# Recognizing an acidic surface on a DUF1292 protein

A phenylalanine near the end of the chain offers an aromatic ring on a surface otherwise rich in aspartate and glutamate. It belongs to the target, a DUF1292 domain-containing protein from Paenibacillus, paired here with a 93-residue minibinder. All structures and changes in binding described below are computed rather than measured.

Target sequence: MSPQRGTKLKEKYGKFIELTSGDGSETAYRIMSEFQLGEHYYAALQSEAMREEGEVEMLRLVVGGEELQLENIESDEEWETAAEAYDTLCFDEHDS

Starting binder: SLAAQVAGMNKEEIRAFMKRRFQEHHQKWRQFIDNLARKILERIVRKYGLSPEEQKEVFYKIKRILRKELGFIRFDIIETLKRQRDALLAAAN

The predicted pose of the binder on its target:
Amino acid sequence: MSPQRGTKLKEKYGKFIELTSGDGSETAYRIMSEFQLGEHYYAALQSEAMREEGEVEMLRLVVGGEELQLENIESDEEWETAAEAYDTLCFDEHDS
Amino acid sequence: SLAAQVAGMNKEEIRAFMKRRFQEHHQKWRQFIDNLARKILERIVRKYGLSPEEQKEVFYKIKRILRKELGFIRFDIIETLKRQRDALLAAAN
């Protein structure tokens, strides 16, 4: 199953999205990638702190009415599948 | 050396070869995380006596923590493979 690049988050928010932590603080995350994989849509997000280590946060996008919601991926198997798809897109992205 | 291993390959063959190496390293990375998480879980279970349900939940949390803490290794591997692929492609006709 191959990931299909999408633009749902980028079209609504541009390059960055603000996420609120449990303590009420907001952090800006760069949208590093978004893609459809089977029945689910995923996003790889990166805060400034994560950029120094090359980390990304993998989340699932759920469309509820007019709102786009990002959910944590609780299933280890699903998370690994999404992360592998993201890594594959990253490896293939610069064909030069 | 990688140059010797791809000698005589065209660009499409080099891409396929490097894609296979990426898949192999990614699989080794997953195995590494699983094995380390399993060792850490075993110590926690011995100390605290977790139920089977608690063990599954803690194992998942350990793997997520390890992926975040050791993600720089995964990132370095991917970037190294991309540079190697690009160099091999640049040297090919």

At the outset, this residue, target Phe91, lies among binder Lys19 and Phe22 of helix 2 and Leu81, Lys82 and Arg85 of helix 3. Basic side chains on both helices pair with target carboxylates. Each mutant carries substitutions in the working design, the best binder so far.

## 1. Phe75Ser

Phe75Ser leaves predicted binding about the same. The binder's ring, on helix 3, rests against target Gly54, which the small, polar serine hardly reaches, and binder Ile78 picks up a contact with target Phe91. The ring appears to contribute little, and the working design stays as it is.

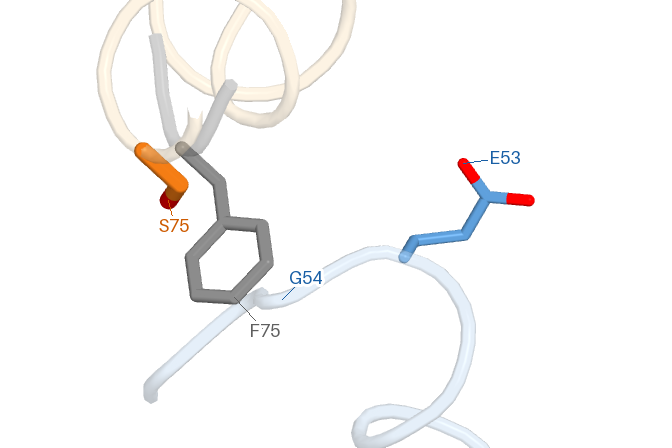
Phe75Ser, with the old side chain in gray, the new one in orange and target Glu53 and Gly54 in blue. The close-ups each come from a single predicted structure, whose polar contacts are dashed; the text counts only contacts that most of the models share.

## 2. Lys68Arg/Lys82Met

Predicted binding is weaker with Lys68Arg/Lys82Met, and the pair is dropped. Binder Arg68 preserves the salt bridge to target Glu57. Binder Met82 lies against target Phe91 and His94 but, lacking an amino group, cannot keep lysine's hydrogen bond to the backbone of target Cys90. Binder Lys63 also loses its bridge to target Glu80. These polar losses may matter, though neither substitution is tested alone.

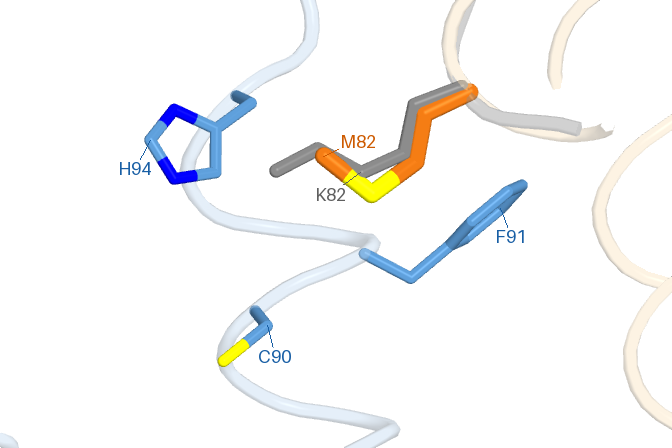
Lys82Met beside target Cys90, Phe91 and His94.

## 3. His25Lys/Glu69Arg

His25Lys/Glu69Arg brings a large predicted gain and becomes the working design. Neither position, on helices 2 and 3 respectively, holds a lasting contact with the target before or after. New salt bridges appear elsewhere, from binder Arg15 to target Glu93 and from binder Lys56 to target Glu77. The pair adds about three units of positive charge, which plausibly attracts the acidic target at a distance; the share of each substitution is unknown.

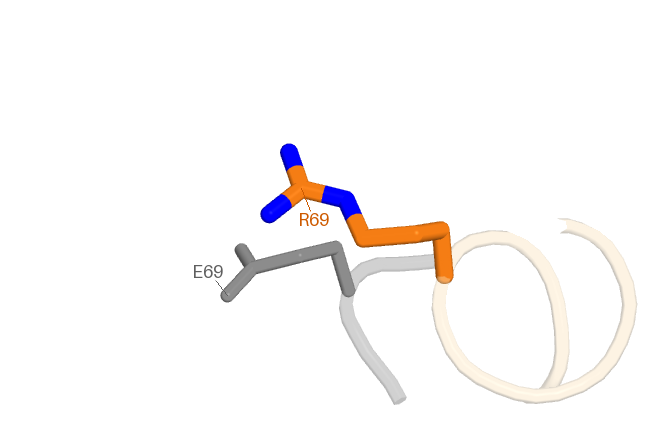
Glu69Arg, with no target residue near enough to be drawn.

## 4. Phe22Tyr/Phe75Trp

Phe22Tyr/Phe75Trp makes no appreciable difference to predicted binding and is not kept. On helix 2, binder Tyr22 retains the packing against target Thr88 and Phe91, while its hydroxyl adds hydrogen bonds to the target backbone at Asp87 and Thr88. Binder Trp75 covers target Glu53 and Gly54, as phenylalanine does in the working design. The new hydrogen bonds may simply replace bonds to water.

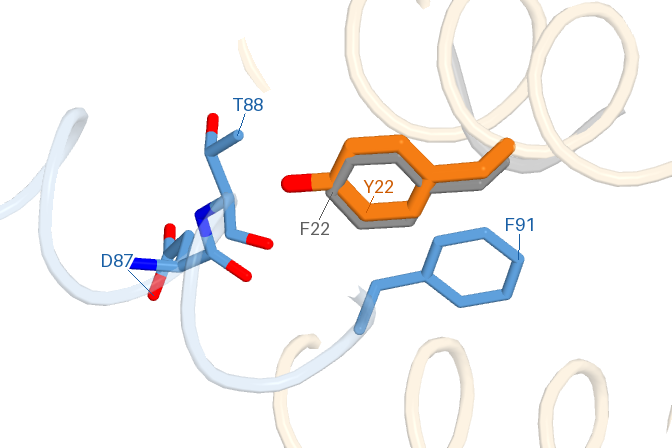
Phe22Tyr with target Asp87, Thr88 and Phe91.

## 5. Lys19Arg/Arg67Ser

With Lys19Arg/Arg67Ser, predicted binding holds level, and the working design stands. Binder Arg19 keeps the salt bridge to target Asp92 but leaves target Phe91. On helix 3, binder Ser67 gives up arginine's bridges to target Glu80 and Glu84 and touches only target Trp79. Exposed ion pairs often yield little net energy, which could explain this tolerance, although the two substitutions might also offset each other.

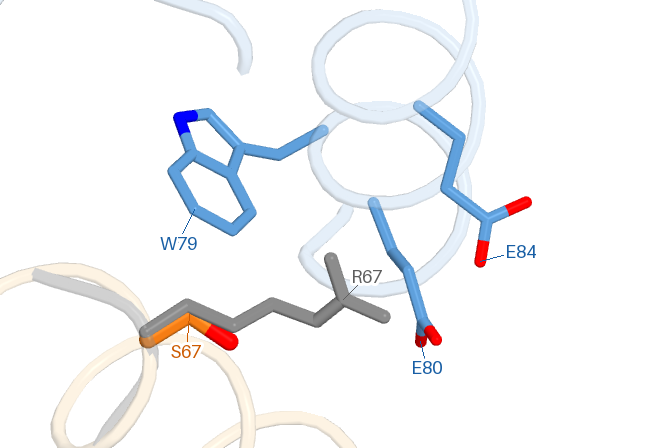
Arg67Ser opposite target Trp79, Glu80 and Glu84.

## 6. Arg67His

Arg67His is likewise neutral for predicted binding and is set aside. The histidine lies against target Trp79 and Glu80, and a hydrogen bond to Glu80 replaces the two salt bridges. This single substitution suggests that the bridges are dispensable. What arginine, serine and histidine share here is contact with target Trp79.

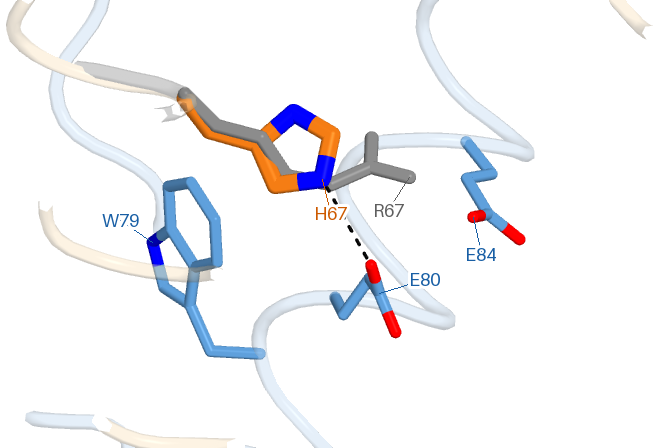
Arg67His with target Trp79, Glu80 and Glu84.

## 7. His26Asn

A large predicted loss follows His26Asn, so histidine stays. Binder His26, on helix 2, both presses against target Asp87 and hydrogen bonds to it, whereas the shorter asparagine only grazes it. Binder Tyr60, Arg67 and Phe75 each lose a packing contact as well. Since asparagine can also donate hydrogen bonds, the reach and shape of the imidazole ring probably count for more than polarity alone.

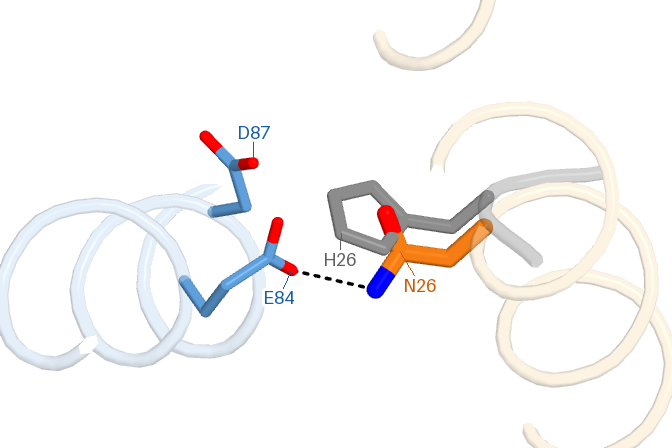
His26Asn near target Glu84 and Asp87.

## 8. Lys19Arg/Leu88Phe

Lys19Arg/Leu88Phe is predicted to bind much more weakly and is discarded. Binder Arg19 keeps lysine's contacts with target Phe91 and Asp92, and binder position 88, on helix 3, has no persistent target partner in either form. Local contacts therefore do not explain the result. Farther away, the salt bridges of binder Arg15 and Lys56 disappear. The tolerance of Arg19 in mutant 5 casts suspicion on Phe88 without isolating it.

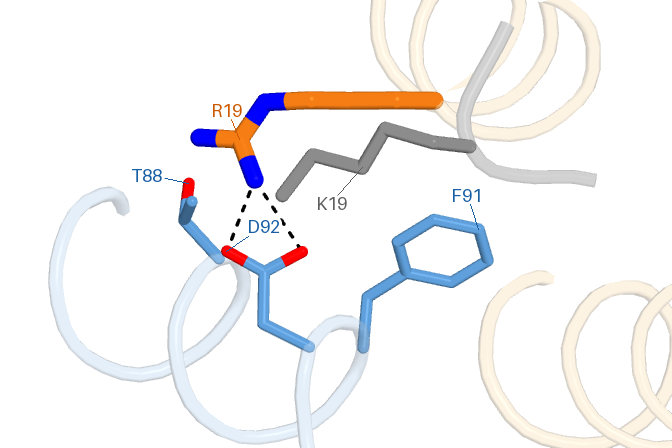
Lys19Arg beside target Thr88, Phe91 and Asp92.

## 9. Tyr60Arg

Predicted binding falls sharply with Tyr60Arg, which is rejected. The tyrosine, on helix 3, spreads across target Asp76, Glu77 and Glu80; arginine exchanges that packing for a salt bridge to target Glu74. Binder Lys63 gains a bridge to target Asp76, but binder Lys56 loses its own to target Glu77. Even among carboxylates, a broad ring apparently serves this position better than another positive charge.

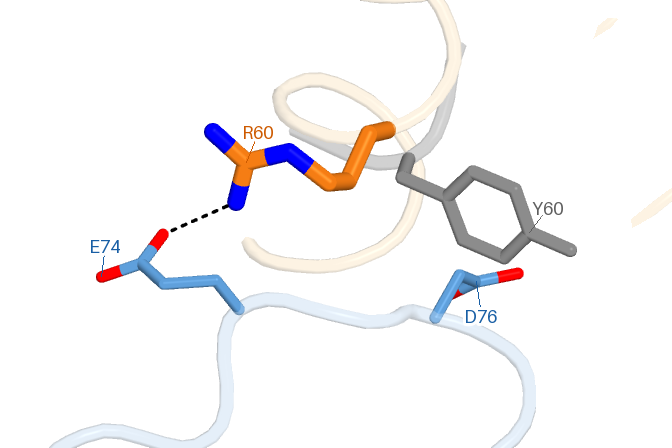
Tyr60Arg with target Glu74 and Asp76, the old binder superimposed on the new pose.

## 10. Lys19Glu

Lys19Glu gives stronger predicted binding and joins the working design. The lysine touches target Phe91 and pairs with target Asp92, while the glutamate does neither and places a negative charge near Asp92. The contacts do not account for the improvement, since like charges ordinarily repel.

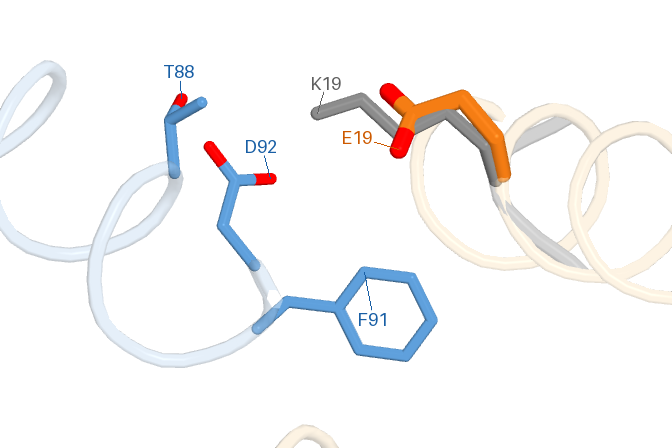
Lys19Glu beside target Thr88, Phe91 and Asp92.

## 11. Ile78Ser

Ile78Ser causes a large predicted loss and goes no further. The branched isoleucine, on helix 3, fits against target Asp87, Cys90 and Phe91. Serine offers only a hydrogen bond to the backbone of target Cys90, and binder His26 loses its hydrogen bond to target Asp87. New salt bridges from binder Arg67 and Lys68 do not compensate, which suggests that nonpolar bulk here supports the surrounding interface.

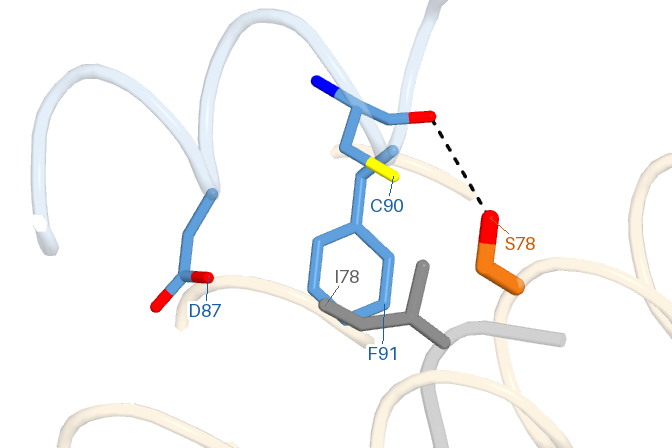
Ile78Ser against target Asp87, Cys90 and Phe91.

## 12. Glu57Arg

Predicted binding is essentially unchanged by Glu57Arg, and the glutamate is retained. At this helix 3 position, either side chain merely brushes target Asp76. Although the charge reversal matches one made in mutant 3, extra positive charge does not seem to help wherever it is placed.

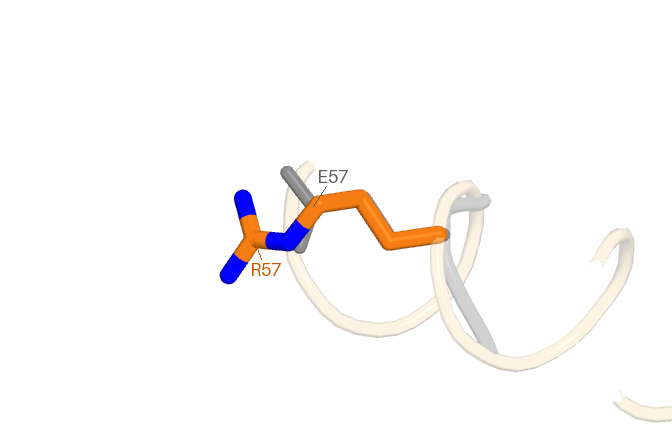
Glu57Arg, with no target residue within drawing range.

## 13. Met18Phe/Glu19Arg

Met18Phe/Glu19Arg makes predicted binding far weaker, and neither substitution is kept. Binder position 18, on helix 2, only skims target Phe91 in both forms, and binder Arg19 restores a salt bridge to target Asp92. Meanwhile binder Tyr60 and Lys63 lose their packing against target Glu80, and binder Lys61 loses its bridge to target Asp76. The cost may lie in these distant changes, but it cannot be assigned to either substitution.

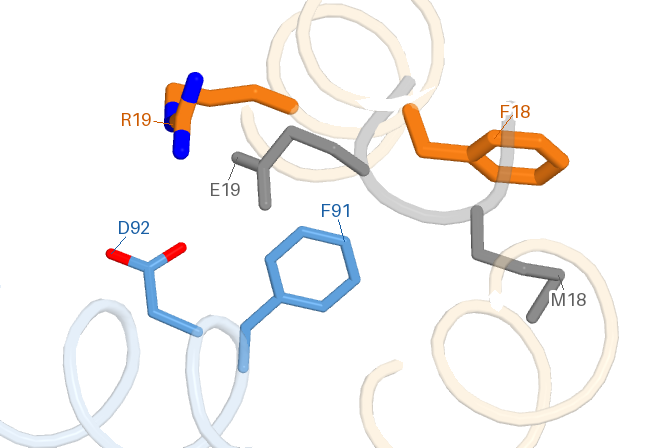
Met18Phe/Glu19Arg near target Phe91 and Asp92.

## 14. Phe75His

Phe75His produces neither a clear gain nor a clear loss in predicted binding, leaving the working design intact. The more polar ring covers target Glu53 and Gly54 just as phenylalanine does. Together with the serine and tryptophan mutants, this points to a permissive position.

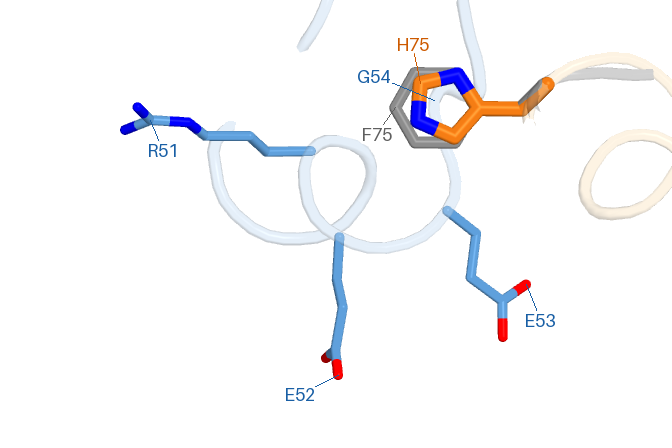
Phe75His alongside target Arg51, Glu52, Glu53 and Gly54.

## 15. Arg64Met/Leu89Arg

For Arg64Met/Leu89Arg the prediction is a large loss, and both helix 3 substitutions are dropped. Binder Arg64 donates a hydrogen bond to the backbone of target Ile73, pairs with target Asp76 and leans on target Trp79; methionine keeps only the last contact. Binder Leu89 scarcely meets target Glu93, whereas Arg89 bridges to target Asp95. The binder shifts on the target, and its Arg15 and Lys56 bridges break. Either the lost anchor or the new pairing could be responsible.

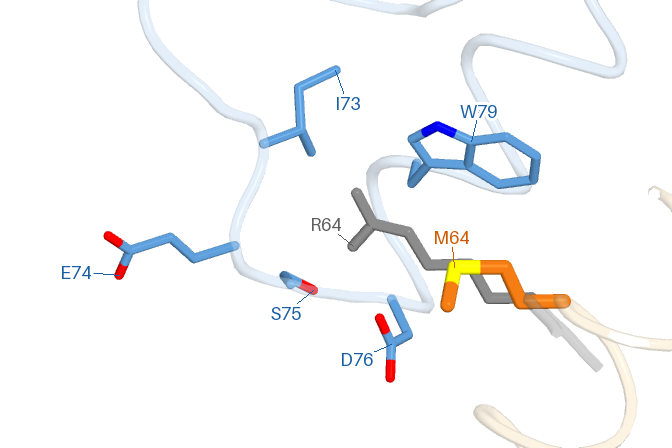
Arg64Met with target Ile73, Glu74, Ser75, Asp76 and Trp79.

## 16. His26Arg/Lys68Glu

Much weaker binding is predicted for His26Arg/Lys68Glu, which is not adopted. Binder Arg26 hydrogen bonds to target Thr88, abandoning histidine's contacts with target Glu84 and Asp87. Binder Glu68 touches target Trp79 as lysine does, but brings negative charge toward an acidic surface. The bridges of binder Arg15 and Lys56 again vanish. The result agrees with mutant 7 on the value of histidine, although the charge reversal may contribute.

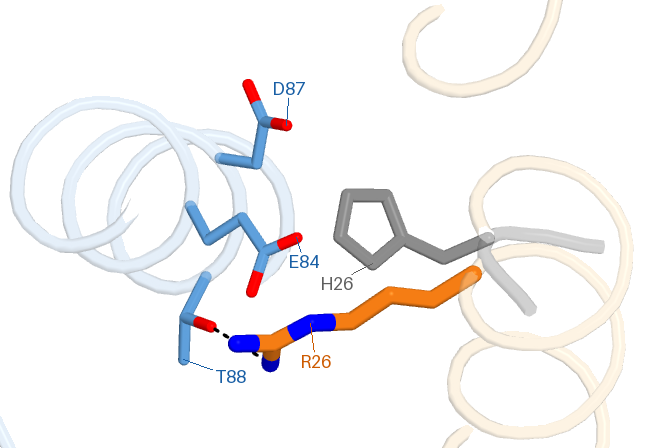
His26Arg near target Glu84, Asp87 and Thr88.

## What the target asks of a binder

The best design overall is Lys19Glu/His25Lys/Glu69Arg. Its predicted binding is far stronger than that of the starting binder, and its interface is modelled with confidence.

Final binder: SLAAQVAGMNKEEIRAFMERRFQEKHQKWRQFIDNLARKILERIVRKYGLSPEEQKEVFYKIKRILRKRLGFIRFDIIETLKRQRDALLAAAN

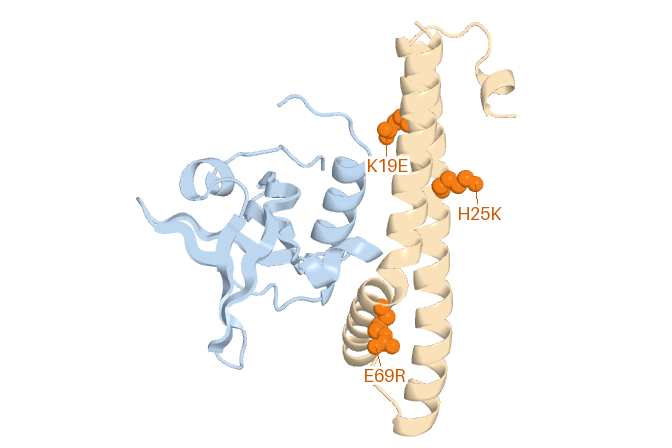
The final complex, with the target in pale blue, the binder in pale orange and the side chains of Lys19Glu/His25Lys/Glu69Arg as orange spheres.

The predictions favor a nonpolar cradle for target Phe91, formed by binder Phe22, Ile78 and Leu81 with Lys82 and Arg85 alongside. Single substitutions make the strongest case for three binder residues: a bulky aliphatic side chain at 78, a histidine at 26 that hydrogen bonds to target Asp87, and a tyrosine at 60 lying across target Asp76, Glu77 and Glu80. Support for binder Arg64 and Lys82, both capable of hydrogen bonding to the target backbone, comes only from double mutants.

Around these positions, the models favor a basic surface, including binder Lys25 and Arg69 taken together. Salt bridges from binder Arg15 to target Glu93 and from binder Lys56 to target Glu77 accompany the large predicted gain and disappear in several large predicted losses. Binder positions 57, 67 and 75 tolerate the replacements tried, while position 19 prefers glutamate to lysine for reasons the contacts leave open.

The predictions argue against replacing binder His26, shrinking Ile78 to a small polar residue, or trading the ring of Tyr60 for a charge. On this target, a new salt bridge or hydrogen bond is not expected to repay the loss of a side chain that already fits closely.